# Shaping a minibinder against dynein light chain 1

The starting design was a 70-residue minibinder that laid its fifth strand alongside a strand of its target, cytoplasmic dynein light chain 1 from Kluyveromyces lactis. All structures and effects on binding here are a model's predictions, presumably reasonable but not measured.

Target sequence: MSKPVLKASDITDELRDEIFELSSNATANYKLEREIAAYIKKQLDVSQGETWHVIVGKNFGSYVTHEKGYFVYFYIGPLAFLVFKTA

Starting design: SDDSEYEEVTVETYRDKDGNEIEVIIEYVRENGELIAYVYIYYLGRVYAQRFVIAEDQRIAIVFANDDDD

In silico complex, binder last:
Amino acid sequence: MSKPVLKASDITDELRDEIFELSSNATANYKLEREIAAYIKKQLDVSQGETWHVIVGKNFGSYVTHEKGYFVYFYIGPLAFLVFKTA
Amino acid sequence: SDDSEYEEVTVETYRDKDGNEIEVIIEYVRENGELIAYVYIYYLGRVYAQRFVIAEDQRIAIVFANDDDD
């Protein structure tokens, strides 16, 4: 029962909560970080339009440009989630 | 304080595996009708600085994750 812990964002509360729920579901259904990321990306591309990018891992650095209003970075337990949209 | 042009600033702090701080500062300003992002990363006593022209609907995020980040 690990609740998401927000670290940084540029996003509405509603979309953030949707991403949190998708991410929690993904971690419950998949073990591999790449499978978790793929699930979240595919769901968001369908529900929110393309193009989403998702990175899931314990160790990484990332430098991205994102669409204003479409960025969230958070943890579920030890796992970090970087989720953002580009045009 | 008082600003005649657009200005937006973000500041985030991360840590490497040894506990050293990584400070990320991104300042957005309008210059000659363009939106400019100034990126500063302070780490181990050094600064990385870069300037980007960006679109009005774009932002920059720089994040660091590691499993010893407490």
């Amino acid at each position: 029962m690990s609740k998401p812990v927000l670290k940084a964002s540029d996003i509405t509360d509603e979309l953030r909560d949707e991403i949190f729920e998708l991410s929690s579901n993904a971690t419950a259904n998949y073990k591999l970080e790449r499978e978790i990321a793929a699930y979240i990306k595919k769901q968001l591309d369908v529900s929110q339009g393309e193009t989403w990018h998702v990175i899931v891992g314990k160790n990484f650095g990332s430098y991205v440009t994102h669409e204003k209003g479409y960025f969230v970075y958070f943890y579920i337990g030890p796992l970090a989630f970087l989720v953002f949209k580009t045009a | 304080s008082d600003d005649s042009e657009y200005e937006e600033v973000t500041v985030e702090t991360y840590r490497d595996k040894d506990g050293n701080e990584i400070e990320v500062i991104i300042e957005y300003v309008r210059e000659n009708g363009e939106l400019i992002a100034y990126v500063y990363i302070y780490y181990l006593g050094r600064v990385y600085a870069q300037r980007f022209v960006i679109a009005e609907d774009q932002r920059i995020a720089i994040v660091f994750a590691n499993d010893d980040d407490d």

Binder Arg59, Ala61, Val63 and Ala65 formed a ladder of backbone hydrogen bonds with target His66, Val64, Ser62 and Phe60, respectively. On one face of the paired strands, binder Ala61, Val63 and Ala65 met a hydrophobic surface made of target Phe60, Phe71, Tyr73 and Leu82. On the other, binder Phe52, Ile60 and Ile62 gathered around target Tyr63. Each step mutated the best design so far, called the baseline.

## 1. Phe52→Asp/Asn66→Thr

Binder Phe52, in strand 4, rested against target Tyr63, while Asn66, in the loop after strand 5, shared a backbone hydrogen bond with target Lys58. I'd call this pair a winner for predicted binding, and it became the baseline.

Asp52 only grazed target Tyr63, and Thr66 brushed target Lys58, Asn59 and Tyr75. Binder Asp67 lost its backbone hydrogen bond to target Asn59. These thinner contacts did not explain the gain, and this step alone could not apportion the credit.

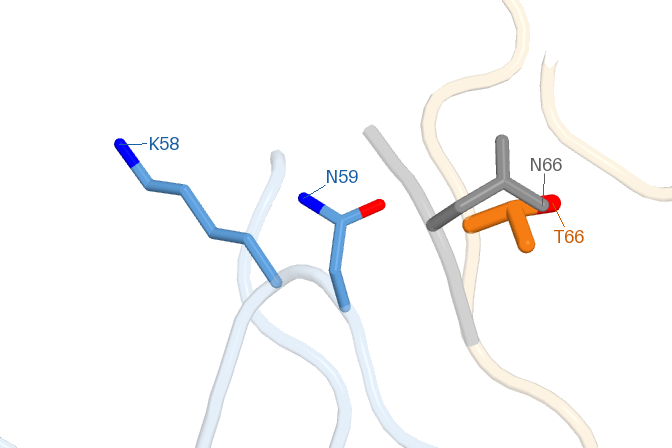
Binder Asn66→Thr beside target Lys58 and Asn59, with the old side chain gray, the new one orange and target residues blue. Each close-up shows one of several predicted models, with close polar atoms joined by dashes; a bond that most other predictions lack is treated as absent in the text.

## 2. Arg59→Asn

Binder Arg59, in strand 5, paired with the backbone of target His66 and lay against both His66 and Lys68, despite the lysine's like charge. The predicted effect of asparagine on binding was strongly unfavorable, so arginine stayed.

The variant could not be placed reliably on the target. Arginine's long side chain probably supplied packing that outweighed any repulsion.

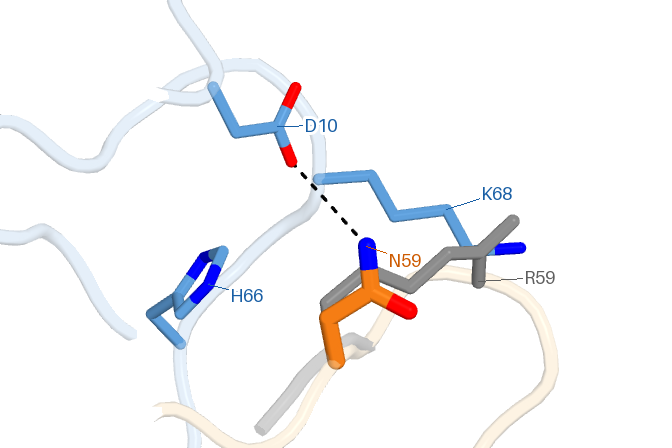
Binder Arg59→Asn with target Asp10, His66 and Lys68.

## 3. Asp68→Ala

Asp68, in the binder's acidic tail, had no lasting contact with the target. Set against the baseline, the alanine variant was modelled as an equivalent binder and was not kept.

Ala68 found no partner either. Backbone hydrogen bonds returned between binder Thr66 and target Lys58, and between binder Asp67 and target Asn59, but apparently added little.

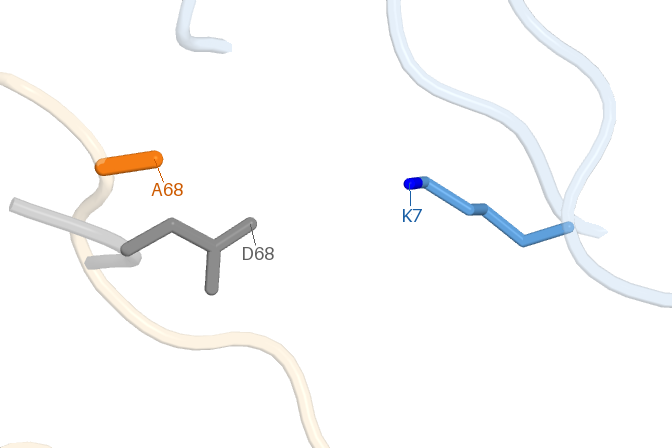
Binder Asp68→Ala with target Lys7.

## 4. Tyr48→Phe/Arg59→Gln

Binder Tyr48, in strand 4, just reached target Tyr63, while Arg59 leaned on target His66 and Lys68. I'd call this pair a loser for predicted binding, by a wide margin, and the baseline stood.

Phe48 settled against target Tyr63, Gln59 preserved arginine's backbone bond and packing partners, and further contacts appeared elsewhere, although binder Tyr14 left target Tyr73. These changes did not explain so large a drop. Given step 2, losing arginine was the likelier cause, but Phe48 was never tested alone.

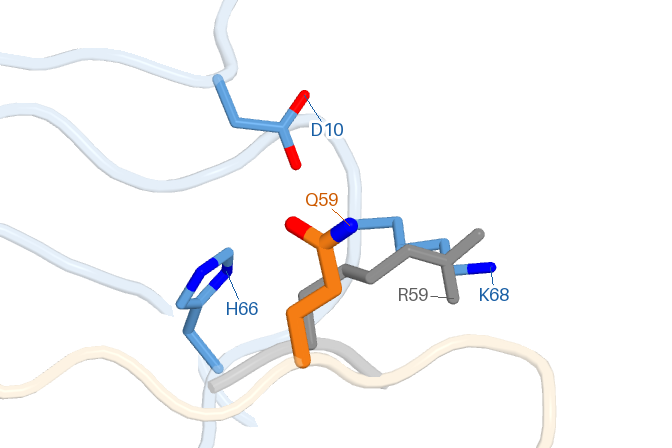
Binder Arg59→Gln with target Asp10, His66 and Lys68.

## 5. Ala61→Trp

Binder Ala61, midway along strand 5, bonded to the backbone of target Val64 and nestled against target Phe71. The computed call on tryptophan was strongly unfavorable for binding, and alanine remained.

No dependable binding arrangement emerged. Strand pairing fixes where a side chain points, so an indole ring in a space suited to a methyl group probably forced the strands apart.

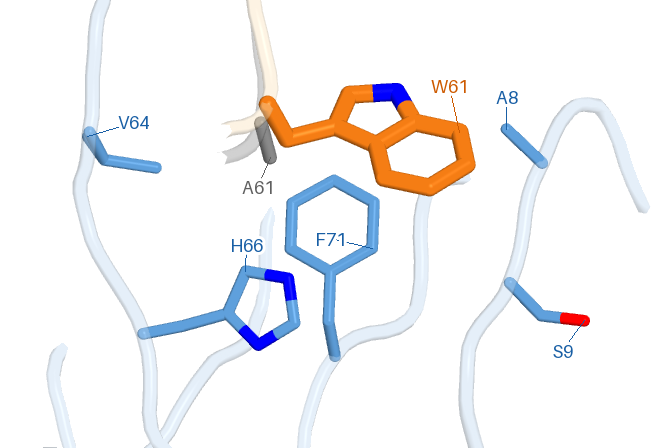
Binder Ala61→Trp among target Ala8, Val64, His66 and Phe71.

## 6. Glu12→Asn

Binder Glu12, in strand 1, lay against target Ala8. The asparagine variant was predicted to bind slightly more strongly than the baseline and replaced it.

Asn12 made only glancing contact with target Lys7 and Ala8. Removing a charge from the interface rim may have lowered the cost of shedding water, though no new interaction accounted for the gain.

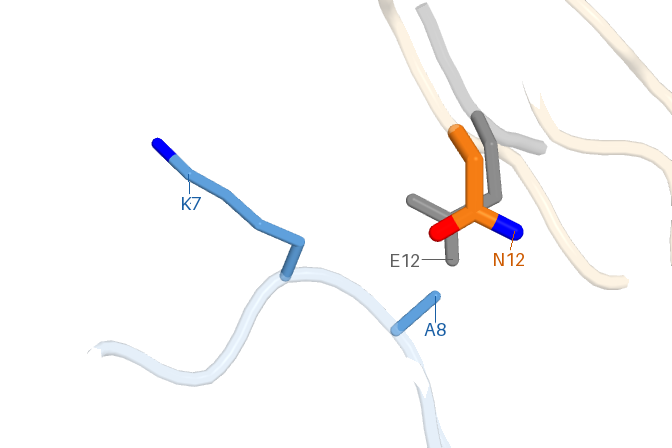
Binder Glu12→Asn with target Lys7 and Ala8.

## 7. Asp52→Phe

In the current baseline, binder Asp52 formed a hydrogen bond to target Tyr63, and this mutation restored the original phenylalanine. I'd call the reversal a heavy loser for predicted binding, so Asp52 was retained.

The model no longer settled on a trustworthy complex. Because position 52 changed alone, this step showed that aspartate mattered in this background. Tyrosine offers a hydroxyl as well as a ring, and a small hydrogen-bond acceptor probably suited this spot better than another aromatic group.

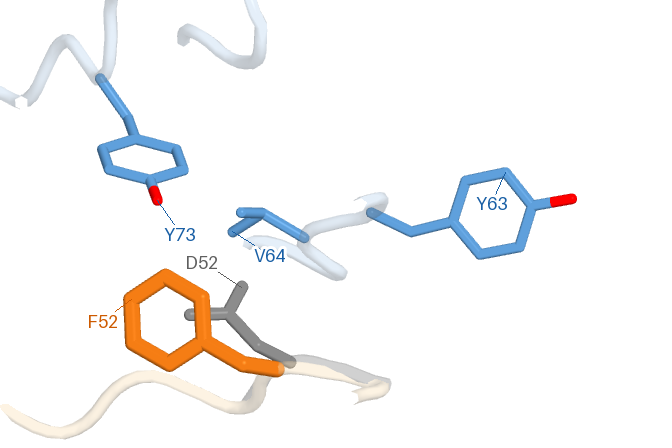
Binder Asp52→Phe with target Tyr63, Val64 and Tyr73, the old binder overlaid on the new pose.

## 8. Glu23→Leu

Binder Glu23, in strand 2, made no consistent contact with the target. Leucine was evaluated for its predicted effect on binding, and the call was neutral, leaving the baseline unchanged.

Leu23 also stayed out of the interface, which probably explained the indifference. Binder Asp67 stopped resting on target Lys58 at no evident cost.

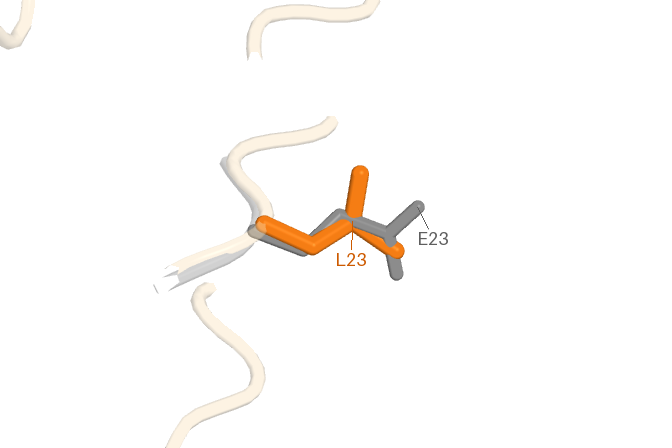
Binder Glu23→Leu, with no target residue near enough to show.

## 9. Ser4→Ala/Asp70→Asn

Neither Ser4, in the binder's first strand, nor Asp70, at its C-terminus, engaged the target steadily. The double variant was computed to be a slightly stronger binder, and both mutations were carried forward.

Ala4 remained uninvolved, and Asn70 merely skimmed target Gly77. Such sparse contact offered no clear explanation, and neither mutation could be credited separately.

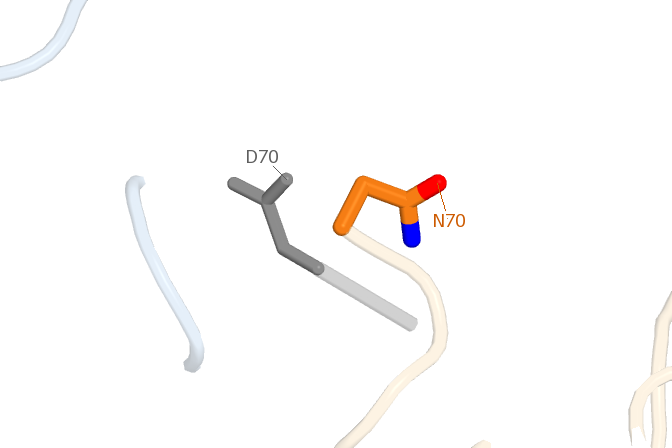
Binder Asp70→Asn, with no target residue within drawing range.

## 10. Thr66→His

By now, binder loop residue Thr66 made a backbone hydrogen bond to target Tyr75. I'd call histidine a narrow loser for expected binding, and threonine stayed.

His66 paired with the backbone of target Lys58 instead. In the binder's tail, Asp67 bonded to target Asn59, Asp69 met target Pro78 and Asn70 met target Lys7. However, binder Asp52 lost its hydrogen bond to target Tyr63, which may have been worth more than these peripheral additions.

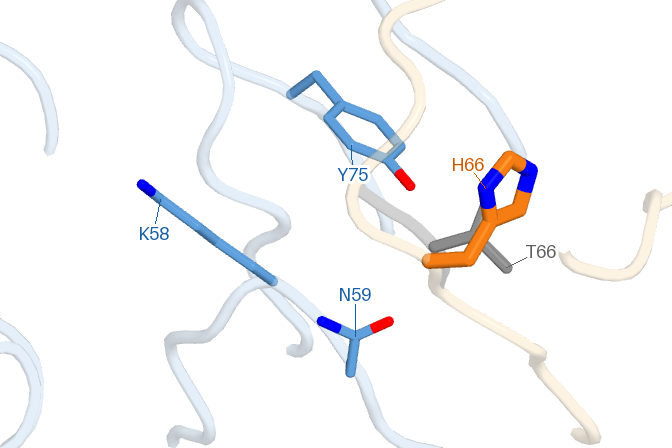
Binder Thr66→His with target Lys58, Asn59 and Tyr75.

## 11. Gln50→Arg

Binder Gln50, in strand 4, lightly touched target Tyr63. The modelled effect of arginine on binding was neutral, and it was not adopted.

Arg50 both lay against target Tyr63 and hydrogen-bonded to it. Binder Val39, Ile60 and Ala65 gained packing with target Tyr63, Thr65 and Asn59, respectively, while binder Tyr14 parted from target Tyr73. That loss, or the cost of ordering a flexible side chain, may have offset the additions.

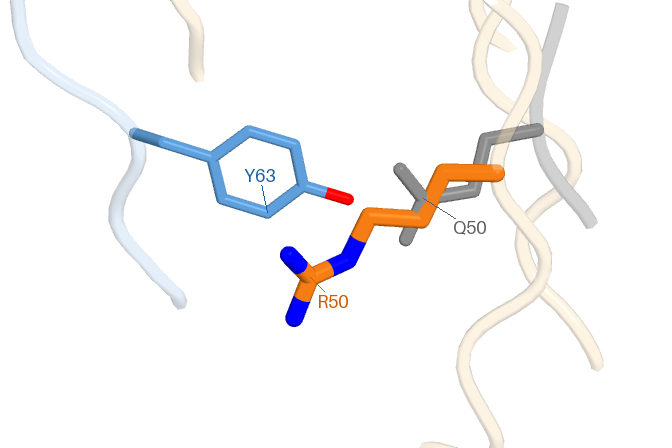
Binder Gln50→Arg beside target Tyr63.

## 12. Ile62→Val

Binder Ile62, in strand 5, pressed against target Tyr63. Set against the baseline, the valine variant was a slightly stronger binder in the prediction and was kept.

Val62 held the same contact, and binder Val39, in strand 3, now reached target Tyr63 too. Valine retains the β-branching that favors strands while being one carbon smaller, so it may have let the ring sit closer to the binder's sheet.

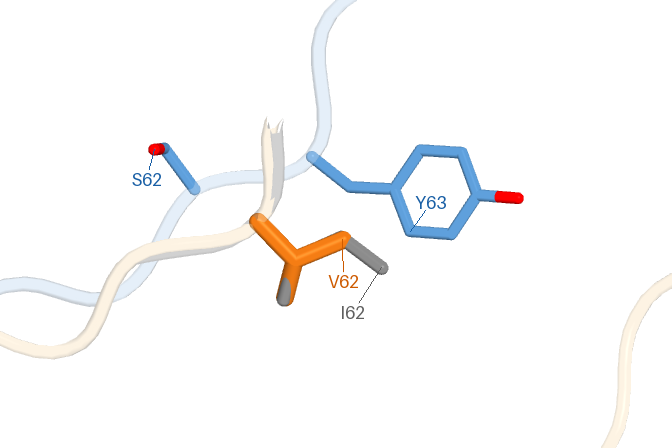
Binder Ile62→Val with target Ser62 and Tyr63.

## 13. Glu21→Leu/Ile60→Ala

Binder Glu21, in strand 2, had no regular target partner, whereas Ile60, in strand 5, flanked target Tyr63. I'd call this combination a major loser for predicted binding, and it was discarded.

The binder's placement became uncertain. Stripping hydrophobic support from target Tyr63 seemed the likeliest cause, although a contribution from Leu21 could not be excluded.

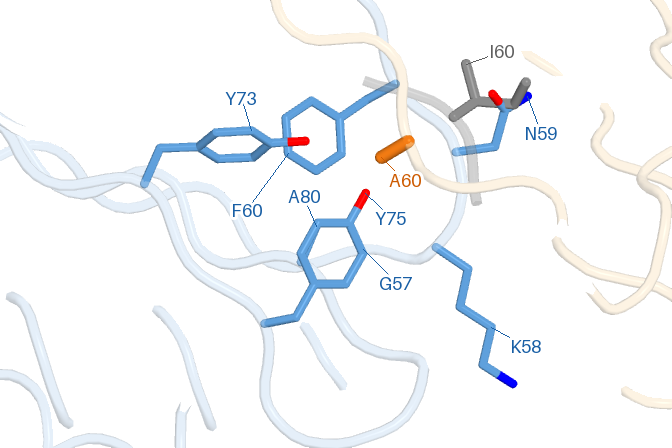
Binder Ile60→Ala with target Phe60, Tyr73, Tyr75 and their neighbors, the old binder overlaid on the new pose.

## 14. Asp57→Trp/Gln58→Ile

Binder Asp57, in the loop entering strand 5, shared a backbone hydrogen bond with target Lys68, and Gln58 rested on target Thr65. The computed call on binding was strongly unfavorable, and neither mutation was kept.

The predicted complex was too uncertain for its contacts to be read. Bulky hydrophobic groups may have disturbed this polar entry to the strand, but the two effects were not separated.

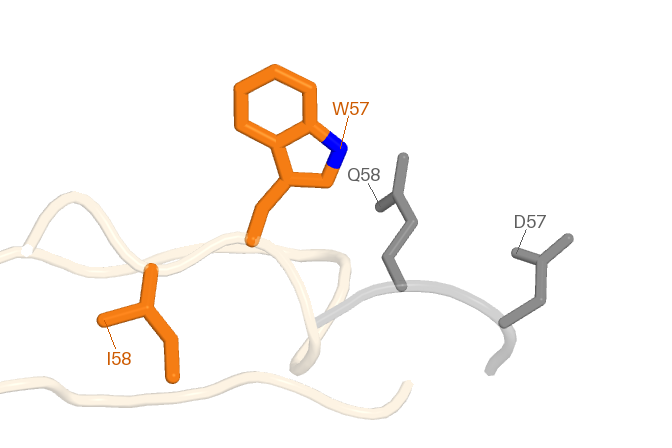
Binder Asp57→Trp/Gln58→Ile, the old binder overlaid on the new pose, with no target residue near enough to show.

## The final design

The best design came from step 12 and carried Ser4→Ala/Glu12→Asn/Phe52→Asp/Ile62→Val/Asn66→Thr/Asp70→Asn. Its predicted binding was far better than that of the starting design, with moderate confidence in the interface.

Final sequence: SDDAEYEEVTVNTYRDKDGNEIEVIIEYVRENGELIAYVYIYYLGRVYAQRDVIAEDQRIAVVFATDDDN

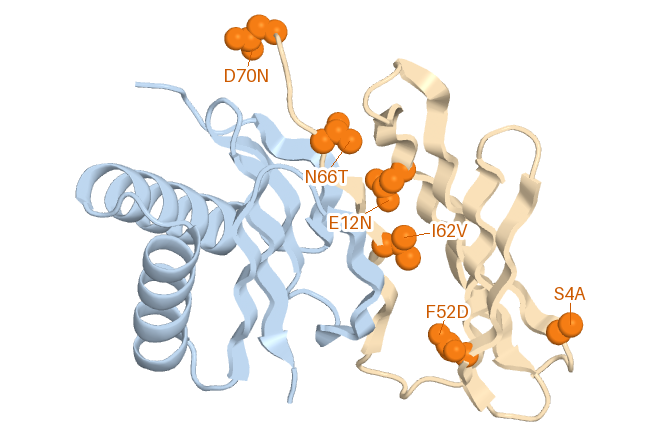
The whole final complex, with the target pale blue, the binder pale orange and side chains that differ from the start as orange spheres.

## What this target wants from a binder

The predictions favored a binder strand paired with target residues 60 to 66. Binder Ala61, Val63 and Ala65 presented compact hydrophobic side chains to the target's aromatic surface, though only position 61 was probed. At binder position 59, arginine was preferred despite nearby target Lys68.

Around target Tyr63, the predictions favored branched hydrophobic residues (binder Val39, Ile60 and Val62) together with a hydrogen bond from binder Asp52. Changes at the rim and tail mattered slightly at most when made apart from the core, and extra contacts did not guarantee improvement.

The binder changes to avoid were bulk at position 61, phenylalanine at 52 and a shorter amide at 59. On the less certain evidence of paired mutations, the predictions also discouraged trimming Ile60 and placing large hydrophobic residues at 57 and 58.